# Substitutions in a nanobody directed at a Micrococcales protein

## The starting design

The starting design is a 115-residue nanobody that sits against helices and adjoining loops of a predicted transcriptional regulator from Micrococcales, possibly a single domain of that protein. All structures and binding effects described here are inferred by computation, and none is measured.

Target sequence: MSSEAAPHRVVCRLDELLADRGLTLVQLAAATRVTVANLSVLKNDRARAVRFSTLTAVCDALGCQPGDLLVVVPEPRV

Starting nanobody: QVQLQESGGGLVQAGGSLRLSCAASGSISSIRVATWYRQAPGKQREWVATMIDDDNKLYASSVEGRFTLSRDNAKNTVYLQMNSLKPEDTAVYYCNLKDRYREYWGQGTQVTVSS

The two are predicted to dock like this:
């Protein structure tokens, strides 16, 4: 496993968007010309960053906006 | 000022076909991305299909194999050919076009598929 990234509360909803549309990661990779590996890192919340070109391609293909794909979740309460 | 007009909707029996058109009026630069959405009564709008270019199209699994995107750049028009229609396809269909700088929406066209 990669080393731990700096703390953040950004969660990627790519799994949900793909499931809602009945699409696979491979289909999205083909349509966006983004590698399956890069999409997998994003899908599994392991990305430390995402290029704006990747955001554009994914959002155009899925018909969504960056805020549909990436969300900041609230801090947990104790 | 660019306006989009969807047309080609209507009432059709299950198993039938319709071709939706999305025509841009006014000056628009080259269409880069065309997307169709649909919204059934009481439901959230859902994505149907995206065309990035003539060889790069993506369809929702619910319509794959039945719906086909195409375009005529000379007319600034995008088409959605809908075959083997089902009652579940009943919705208002919306077209979205993006050029280099801007995004445009149509007002929607009703498609009703009777059983």

Residues are numbered sequentially along each chain, without an antibody numbering scheme.

In the nanobody's CDR2, Thr50 hydrogen-bonds to the backbone of target Ala61, Ile52 rests against the same alanine, and Asn56 meets target Ala31. Nearby Leu58 covers target Leu23, Gln27, Ala31 and Ala61. Val33 in CDR1 lies against target Asp60, which forms a salt bridge with Lys98 in CDR3.

From the framework, Tyr37 hydrogen-bonds to the backbone of target Gly63, Trp47 lies across target Arg21, Leu23 and Leu62, and Ser61 makes a backbone-to-backbone hydrogen bond with target Arg21.

Each candidate carries substitutions in the nanobody and is compared with the baseline, the best design up to that point.

## Val33 to Asn

The binder bearing Val33 to Asn is predicted to underperform the baseline. Valine lies against target Asp60, whereas the asparagine candidate cannot be placed reliably. Although an amide could hydrogen-bond to aspartate, valine's compact, branched shape may fit this spot better.

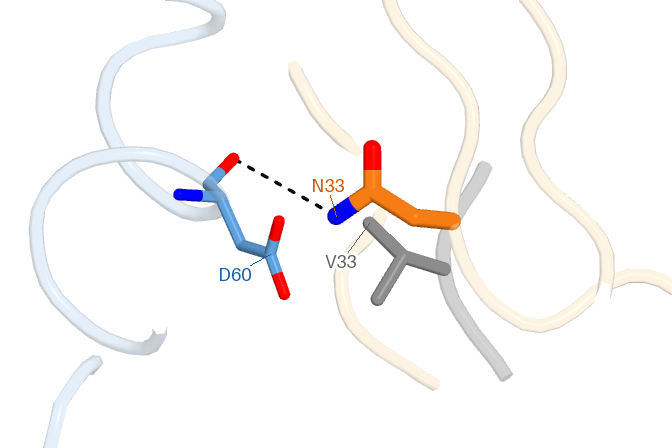
Val33 to Asn beside target Asp60, with the old side chain gray, the new one orange and target residues blue. The close-ups each come from a single predicted structure, whose polar contacts are dashed; some don't hold up in repeat predictions, and the text doesn't count them.

## Ile52 to Val, Asn56 to His and Leu58 to Gly

Together, Ile52 to Val, Asn56 to His and Leu58 to Gly are expected to weaken binding greatly. The original CDR2 residues cover the patch around target Ala31 and Ala61, and no dependable pose remains. Shortening Ile52 and Leu58 plausibly strips away nonpolar surface, though the effects cannot be separated.

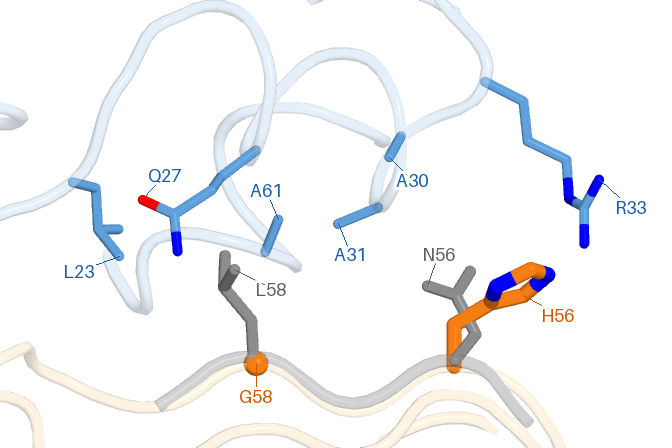
Leu58 to Gly and Asn56 to His near target Leu23, Gln27, Ala31 and Ala61, overlaid on the baseline pose.

## Thr35 to Ser, Ile52 to Leu and Tyr59 to Asp

With Thr35 to Ser, Ile52 to Leu and Tyr59 to Asp, predicted affinity falls. Thr35 in CDR1 only grazes target Asp60 and Gly63, and Tyr59 in CDR2 skims target Leu23. Altered branching against target Ala61 or the added charge could matter, but the candidate's placement is too uncertain to tell.

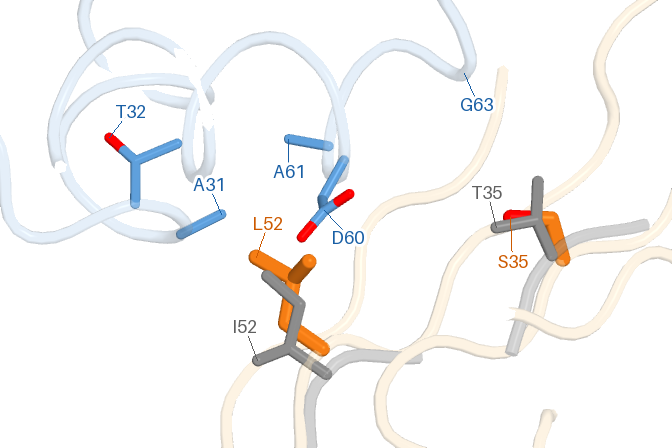
Ile52 to Leu and Thr35 to Ser near target Asp60, Ala61 and Gly63.

## Thr50 to Ser, Asn56 to Gly and Leu58 to Trp

Evaluated together, Thr50 to Ser, Asn56 to Gly and Leu58 to Trp hurt predicted binding severely, leaving no credible arrangement. Serine keeps the hydroxyl but lacks threonine's methyl beside target Ala61. Glycine offers target Ala31 no side chain, and tryptophan may not fit leucine's space.

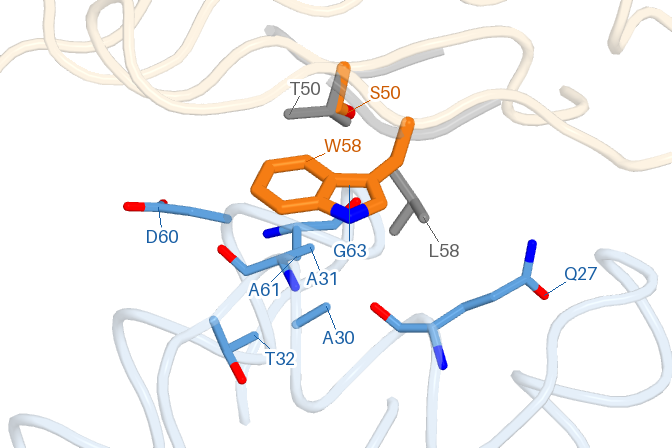
Leu58 to Trp and Thr50 to Ser near target Gln27, Ala31 and Ala61, overlaid on the baseline pose.

## Thr35 to His and Leu58 to Phe

For binding to the target, Thr35 to His with Leu58 to Phe is predicted to be highly detrimental. Rigid rings replace a marginal contact near target Asp60 and leucine's broad contact between target Leu23 and Ala61. Either might crowd the interface, which is no longer well defined.

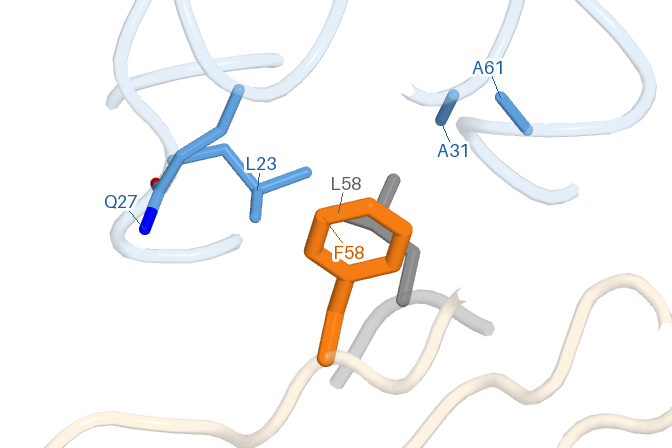
Leu58 to Phe among target Leu23, Gln27, Ala31 and Ala61.

## Val33 to Lys and Glu103 to Thr

With Val33 to Lys and Glu103 to Thr, modelled engagement with the target fades sharply. Lysine might seem a natural partner for target Asp60, but no trustworthy pose supports that pairing. Since Glu103 in CDR3 merely brushes target Gln65, losing the compact valine is the likelier cause.

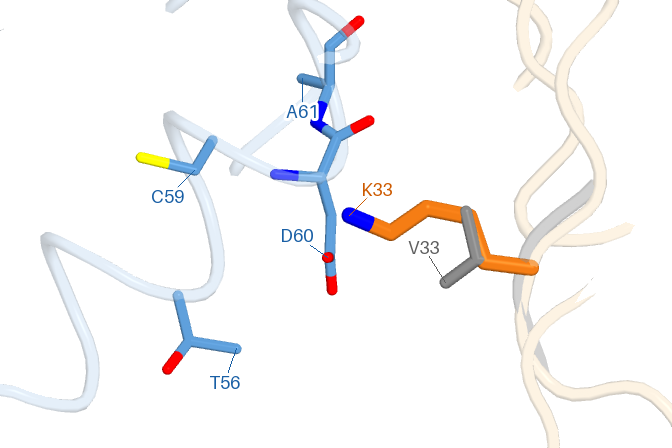
Val33 to Lys near target Asp60 and Ala61, overlaid on the baseline pose.

## Ile52 to Thr, Leu58 to Ile and Glu103 to Asp

The binder bearing Ile52 to Thr, Leu58 to Ile and Glu103 to Asp is predicted to fall far below the baseline, and its position is unresolved. Threonine brings a hydroxyl to a nonpolar contact with target Ala61, while isoleucine shifts leucine's branch point. Both seem more consequential than shortening the peripheral glutamate.

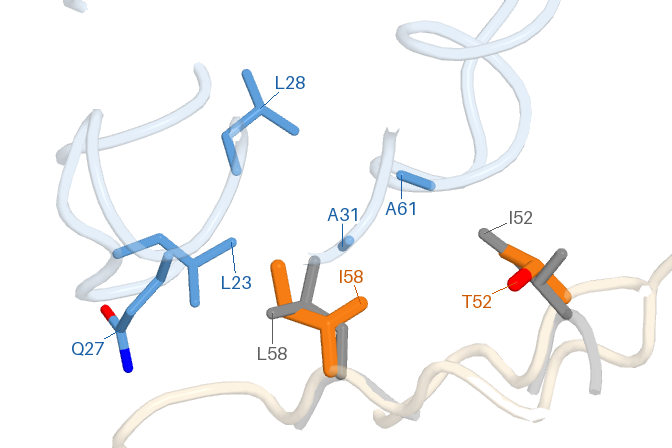
Leu58 to Ile and Ile52 to Thr near target Leu23, Gln27, Ala31 and Ala61.

## Lys98 to Thr

Lys98 to Thr is expected to weaken binding substantially. Lysine forms the salt bridge with target Asp60, and the threonine candidate has no convincing placement. A short, neutral side chain probably supplies neither the reach nor the charge suited to this acidic site.

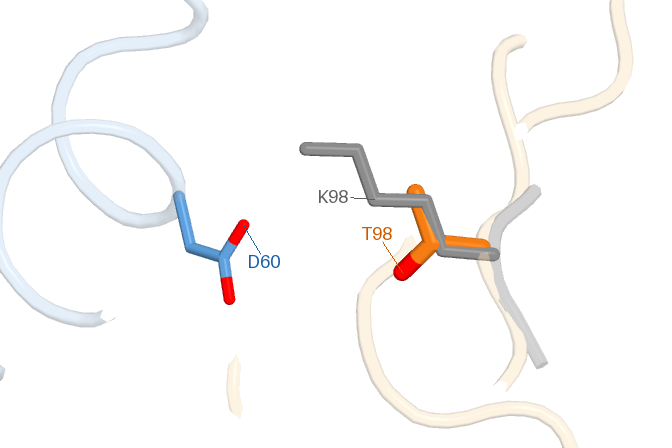
Lys98 to Thr beside target Asp60.

## Thr35 to Asn and Thr50 to Tyr

With Thr35 to Asn and Thr50 to Tyr, predicted affinity drops steeply and the pose becomes unreliable. Thr35 is a marginal contact, but Thr50 hydrogen-bonds to the backbone of target Ala61. Tyrosine carries its hydroxyl much farther out, probably too far to preserve that approach.

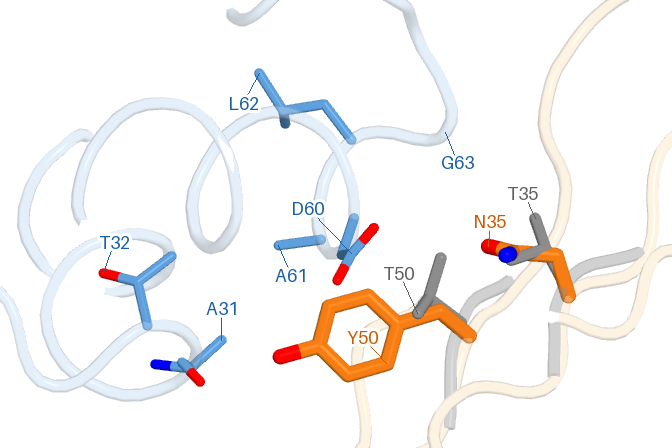
Thr50 to Tyr and Thr35 to Asn near target Asp60, Ala61 and Gly63, overlaid on the baseline pose.

## Ile52 to Met, Asp54 to Ser and Glu103 to Asp

In combination, Ile52 to Met, Asp54 to Ser and Glu103 to Asp help predicted binding, and this candidate becomes the baseline. Where isoleucine meets target Ala61, the longer, flexible methionine also reaches target Ala31 and Asp60. Ser54 in CDR2 gains a faint contact with target Arg33, while Asp103 makes no lasting contact.

Lys98 loses its salt bridge with target Asp60, so that bond appears dispensable here. Methionine's wider coverage is a plausible source of the gain, although it is not tested alone.

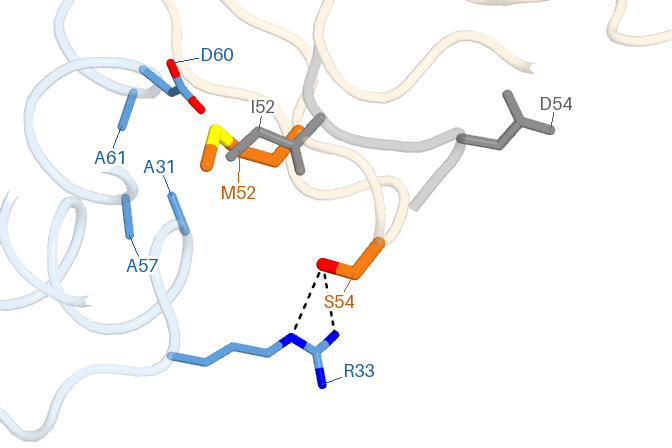
Ile52 to Met and Asp54 to Ser near target Ala31, Arg33, Asp60 and Ala61.

## Lys98 to Tyr

For binding, Lys98 to Tyr is predicted to be strongly detrimental, with no settled pose. Lysine now only grazes target Asp60, so direct contacts explain little. Given the threonine result, its positive charge or flexibility may matter even without a salt bridge.

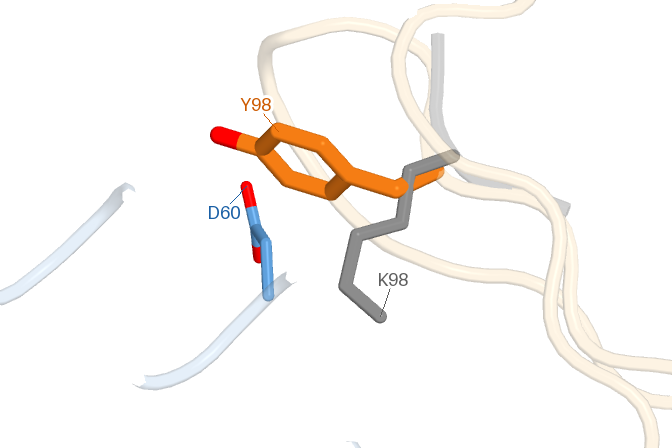
Lys98 to Tyr beside target Asp60, overlaid on the baseline pose.

## Thr35 to Leu, Thr50 to Ile and Leu58 to Phe

With Thr35 to Leu, Thr50 to Ile and Leu58 to Phe, computed engagement fades markedly and the binder cannot be positioned with confidence. Isoleucine lacks a hydroxyl to bond with the backbone of target Ala61, and the other substitutions add bulk nearby. Extra hydrophobicity is apparently no replacement for fit.

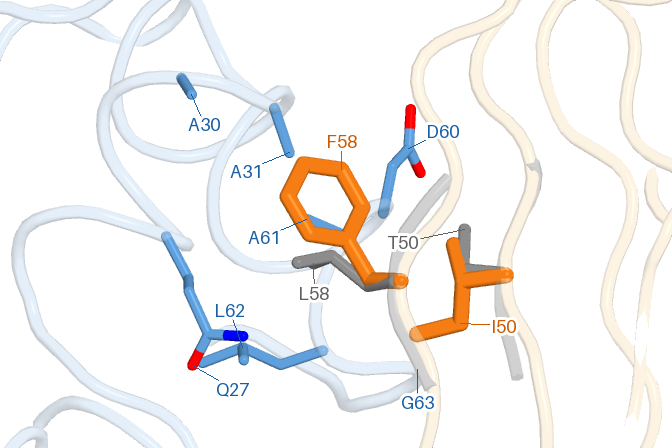
Leu58 to Phe and Thr50 to Ile near target Gln27, Ala31 and Ala61, overlaid on the baseline pose.

## Lys57 to Ile and Arg100 to Ser

The binder bearing Lys57 to Ile and Arg100 to Ser is predicted to outperform the baseline, and both substitutions are carried forward. Neither position, in CDR2 and CDR3 respectively, contacts the target consistently before or after, so contacts do not explain the gain. Reduced positive charge or altered loop conformation might contribute.

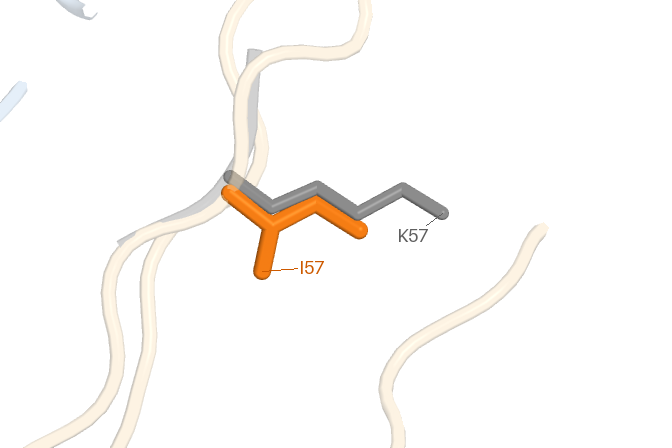
Lys57 to Ile, with no target residue close enough to be drawn.

## Thr50 to Asp, Ser54 to Phe and Asn56 to Ala

Thr50 to Asp, Ser54 to Phe and Asn56 to Ala are jointly expected to weaken binding greatly, and they yield no reliable complex. Ser54 has no persistent contact in this baseline, and Asn56 meets target Ala31. Aspartate may be the most disruptive, placing a charge against target Ala61.

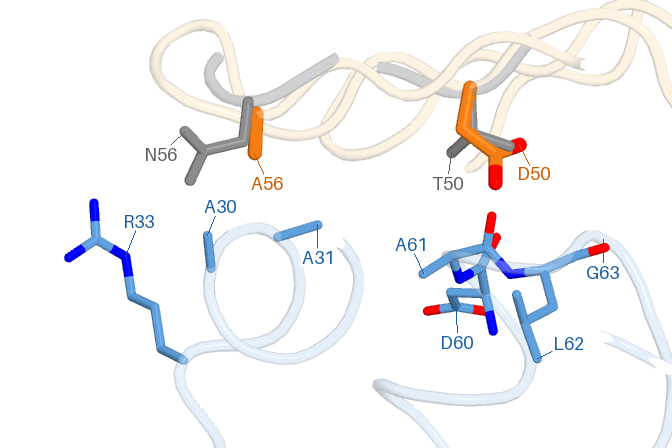
Thr50 to Asp and Asn56 to Ala near target Ala31 and Ala61, overlaid on the baseline pose.

## Thr50 to Asp

With Thr50 to Asp alone, predicted affinity drops steeply and the placement is again uncertain. This substitution could therefore account for the preceding result by itself. Unlike threonine, a carboxylate cannot donate a hydrogen bond to the backbone of target Ala61, and it is probably costly to bury near target Asp60.

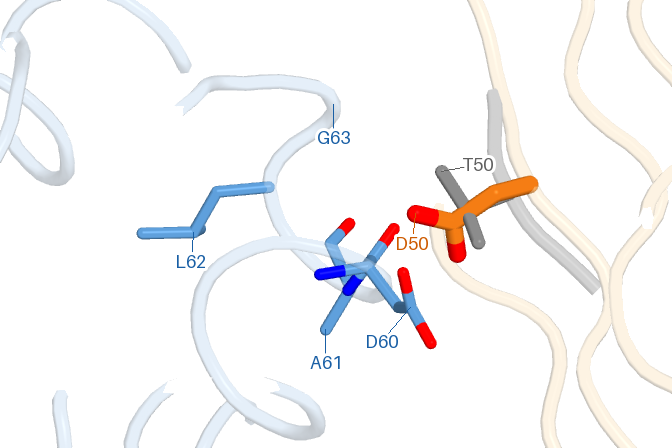
Thr50 to Asp near target Asp60, Ala61, Leu62 and Gly63, overlaid on the baseline pose.

## Asn56 to Ile

Evaluated alone, Asn56 to Ile helps predicted binding and joins the baseline. Asparagine meets target Ala31, whereas isoleucine also covers neighboring Ala30. These helical alanines present methyl groups, which plausibly suit a branched hydrocarbon better than a polar amide.

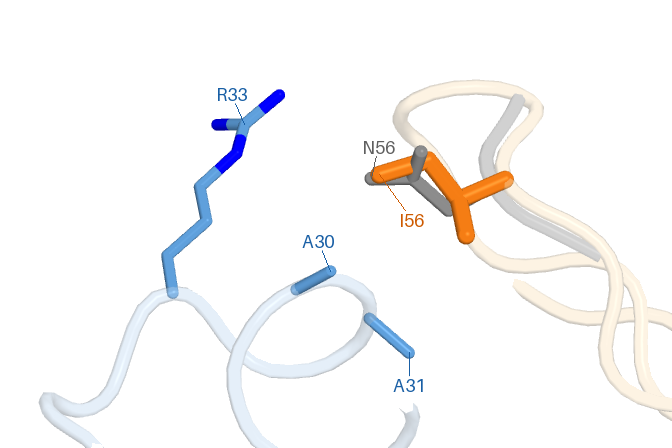
Asn56 to Ile near target Ala30, Ala31 and Arg33.

## Thr50 to Ser, Leu58 to Asn and Tyr59 to Leu

For binding, the combination of Thr50 to Ser, Leu58 to Asn and Tyr59 to Leu is predicted to be very detrimental. The binder adopts a different pose, with Ser50 bonding to the backbone of target Arg21 instead of Ala61. Asn58 hydrogen-bonds to target Gln27 and the Gly22 backbone, and Leu59 loses tyrosine's slight contacts. The new bonds apparently cannot compensate for Leu58's lost nonpolar coverage.

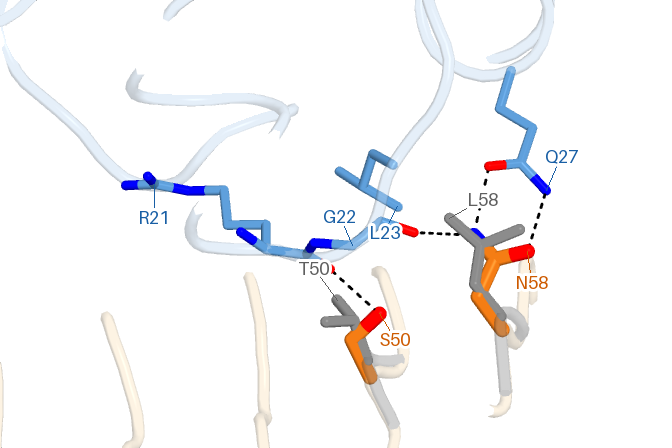
Leu58 to Asn and Thr50 to Ser near target Arg21, Gly22, Leu23 and Gln27, with the baseline binder laid onto the new pose.

## Arg32 to Lys, Ser54 to Ala and Leu58 to Phe

With Arg32 to Lys, Ser54 to Ala and Leu58 to Phe, modelled engagement fades sharply. The pose shifts, taking CDR1 position 32 from the edge of target Asp60 to Gly63, and position 54 loses its light contacts. Phe58 keeps target Leu23 and Gln27 but gives up Ala31 and Ala61, suggesting that leucine spans this surface better.

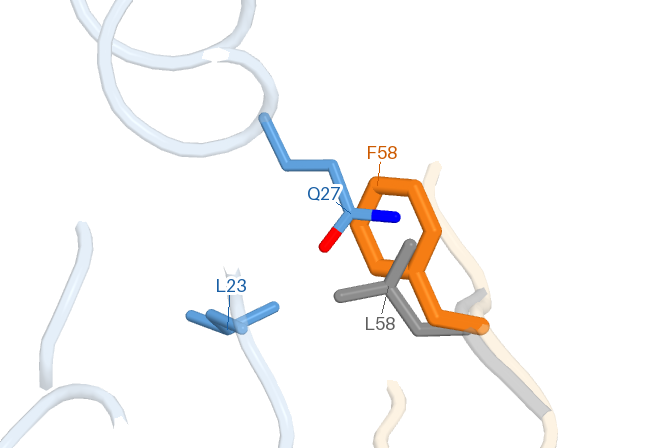
Leu58 to Phe beside target Leu23 and Gln27, with the baseline binder laid onto the new pose.

## Val33 to Phe and Ser54 to Thr

The binder bearing Val33 to Phe and Ser54 to Thr is predicted to perform far below the baseline. Phenylalanine still lies against target Asp60, threonine still skims target Ala31 and Arg33, and Lys98 even regains its salt bridge. These contacts do not explain the loss, although the ring may be awkward in valine's place.

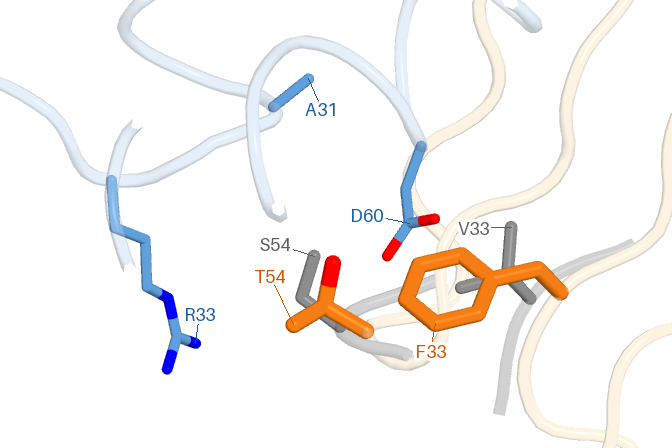
Val33 to Phe and Ser54 to Thr near target Ala31, Arg33 and Asp60.

## The final design

The best design overall carries Ile52 to Met, Asp54 to Ser, Asn56 to Ile, Lys57 to Ile, Arg100 to Ser and Glu103 to Asp. It is predicted to bind far better than the starting nanobody, with moderate confidence in the modelled interface.

Final nanobody: QVQLQESGGGLVQAGGSLRLSCAASGSISSIRVATWYRQAPGKQREWVATMMDSDIILYASSVEGRFTLSRDNAKNTVYLQMNSLKPEDTAVYYCNLKDSYRDYWGQGTQVTVSS

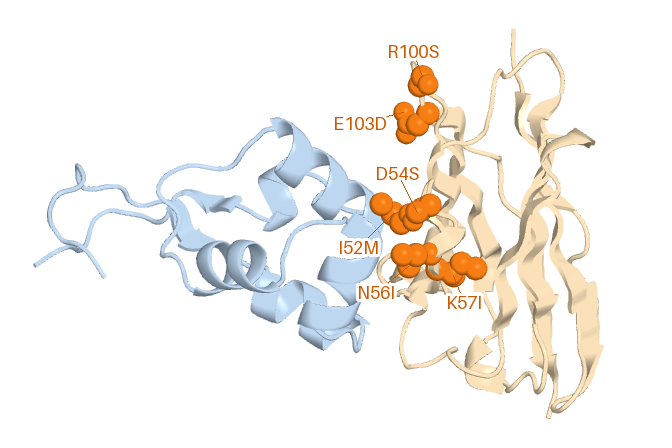
The final complex, with the target pale blue, the binder pale orange and the side chains that differ from the start as orange spheres.

## What the target asks of a binder

The predictions favor nonpolar, nonaromatic side chains over target Leu23, Ala30, Ala31 and Ala61, supplied by the binder's Met52, Ile56 and Leu58. Of these, only Ile56 is supported by an isolated substitution. Every candidate replacing Leu58 fares much worse, but each also carries other changes.

They also favor a small hydroxyl-bearing residue, Thr50, at the backbone of target Ala61, with compact Val33 and flexible, positive Lys98 beside target Asp60. A salt bridge there is neither required nor sufficient for a predicted gain. Framework residues Tyr37, Trp47 and Ser61 retain contacts around target Gly63 and Arg21 to Leu23, though no alternatives are tested.

The clearest changes to avoid are a negative charge at binder position 50, asparagine at 33, and threonine or tyrosine at 98. With less certainty, the predictions also disfavor aromatic rings at binder positions 33, 50 and 58, and trading Leu58's nonpolar contacts for hydrogen bonds.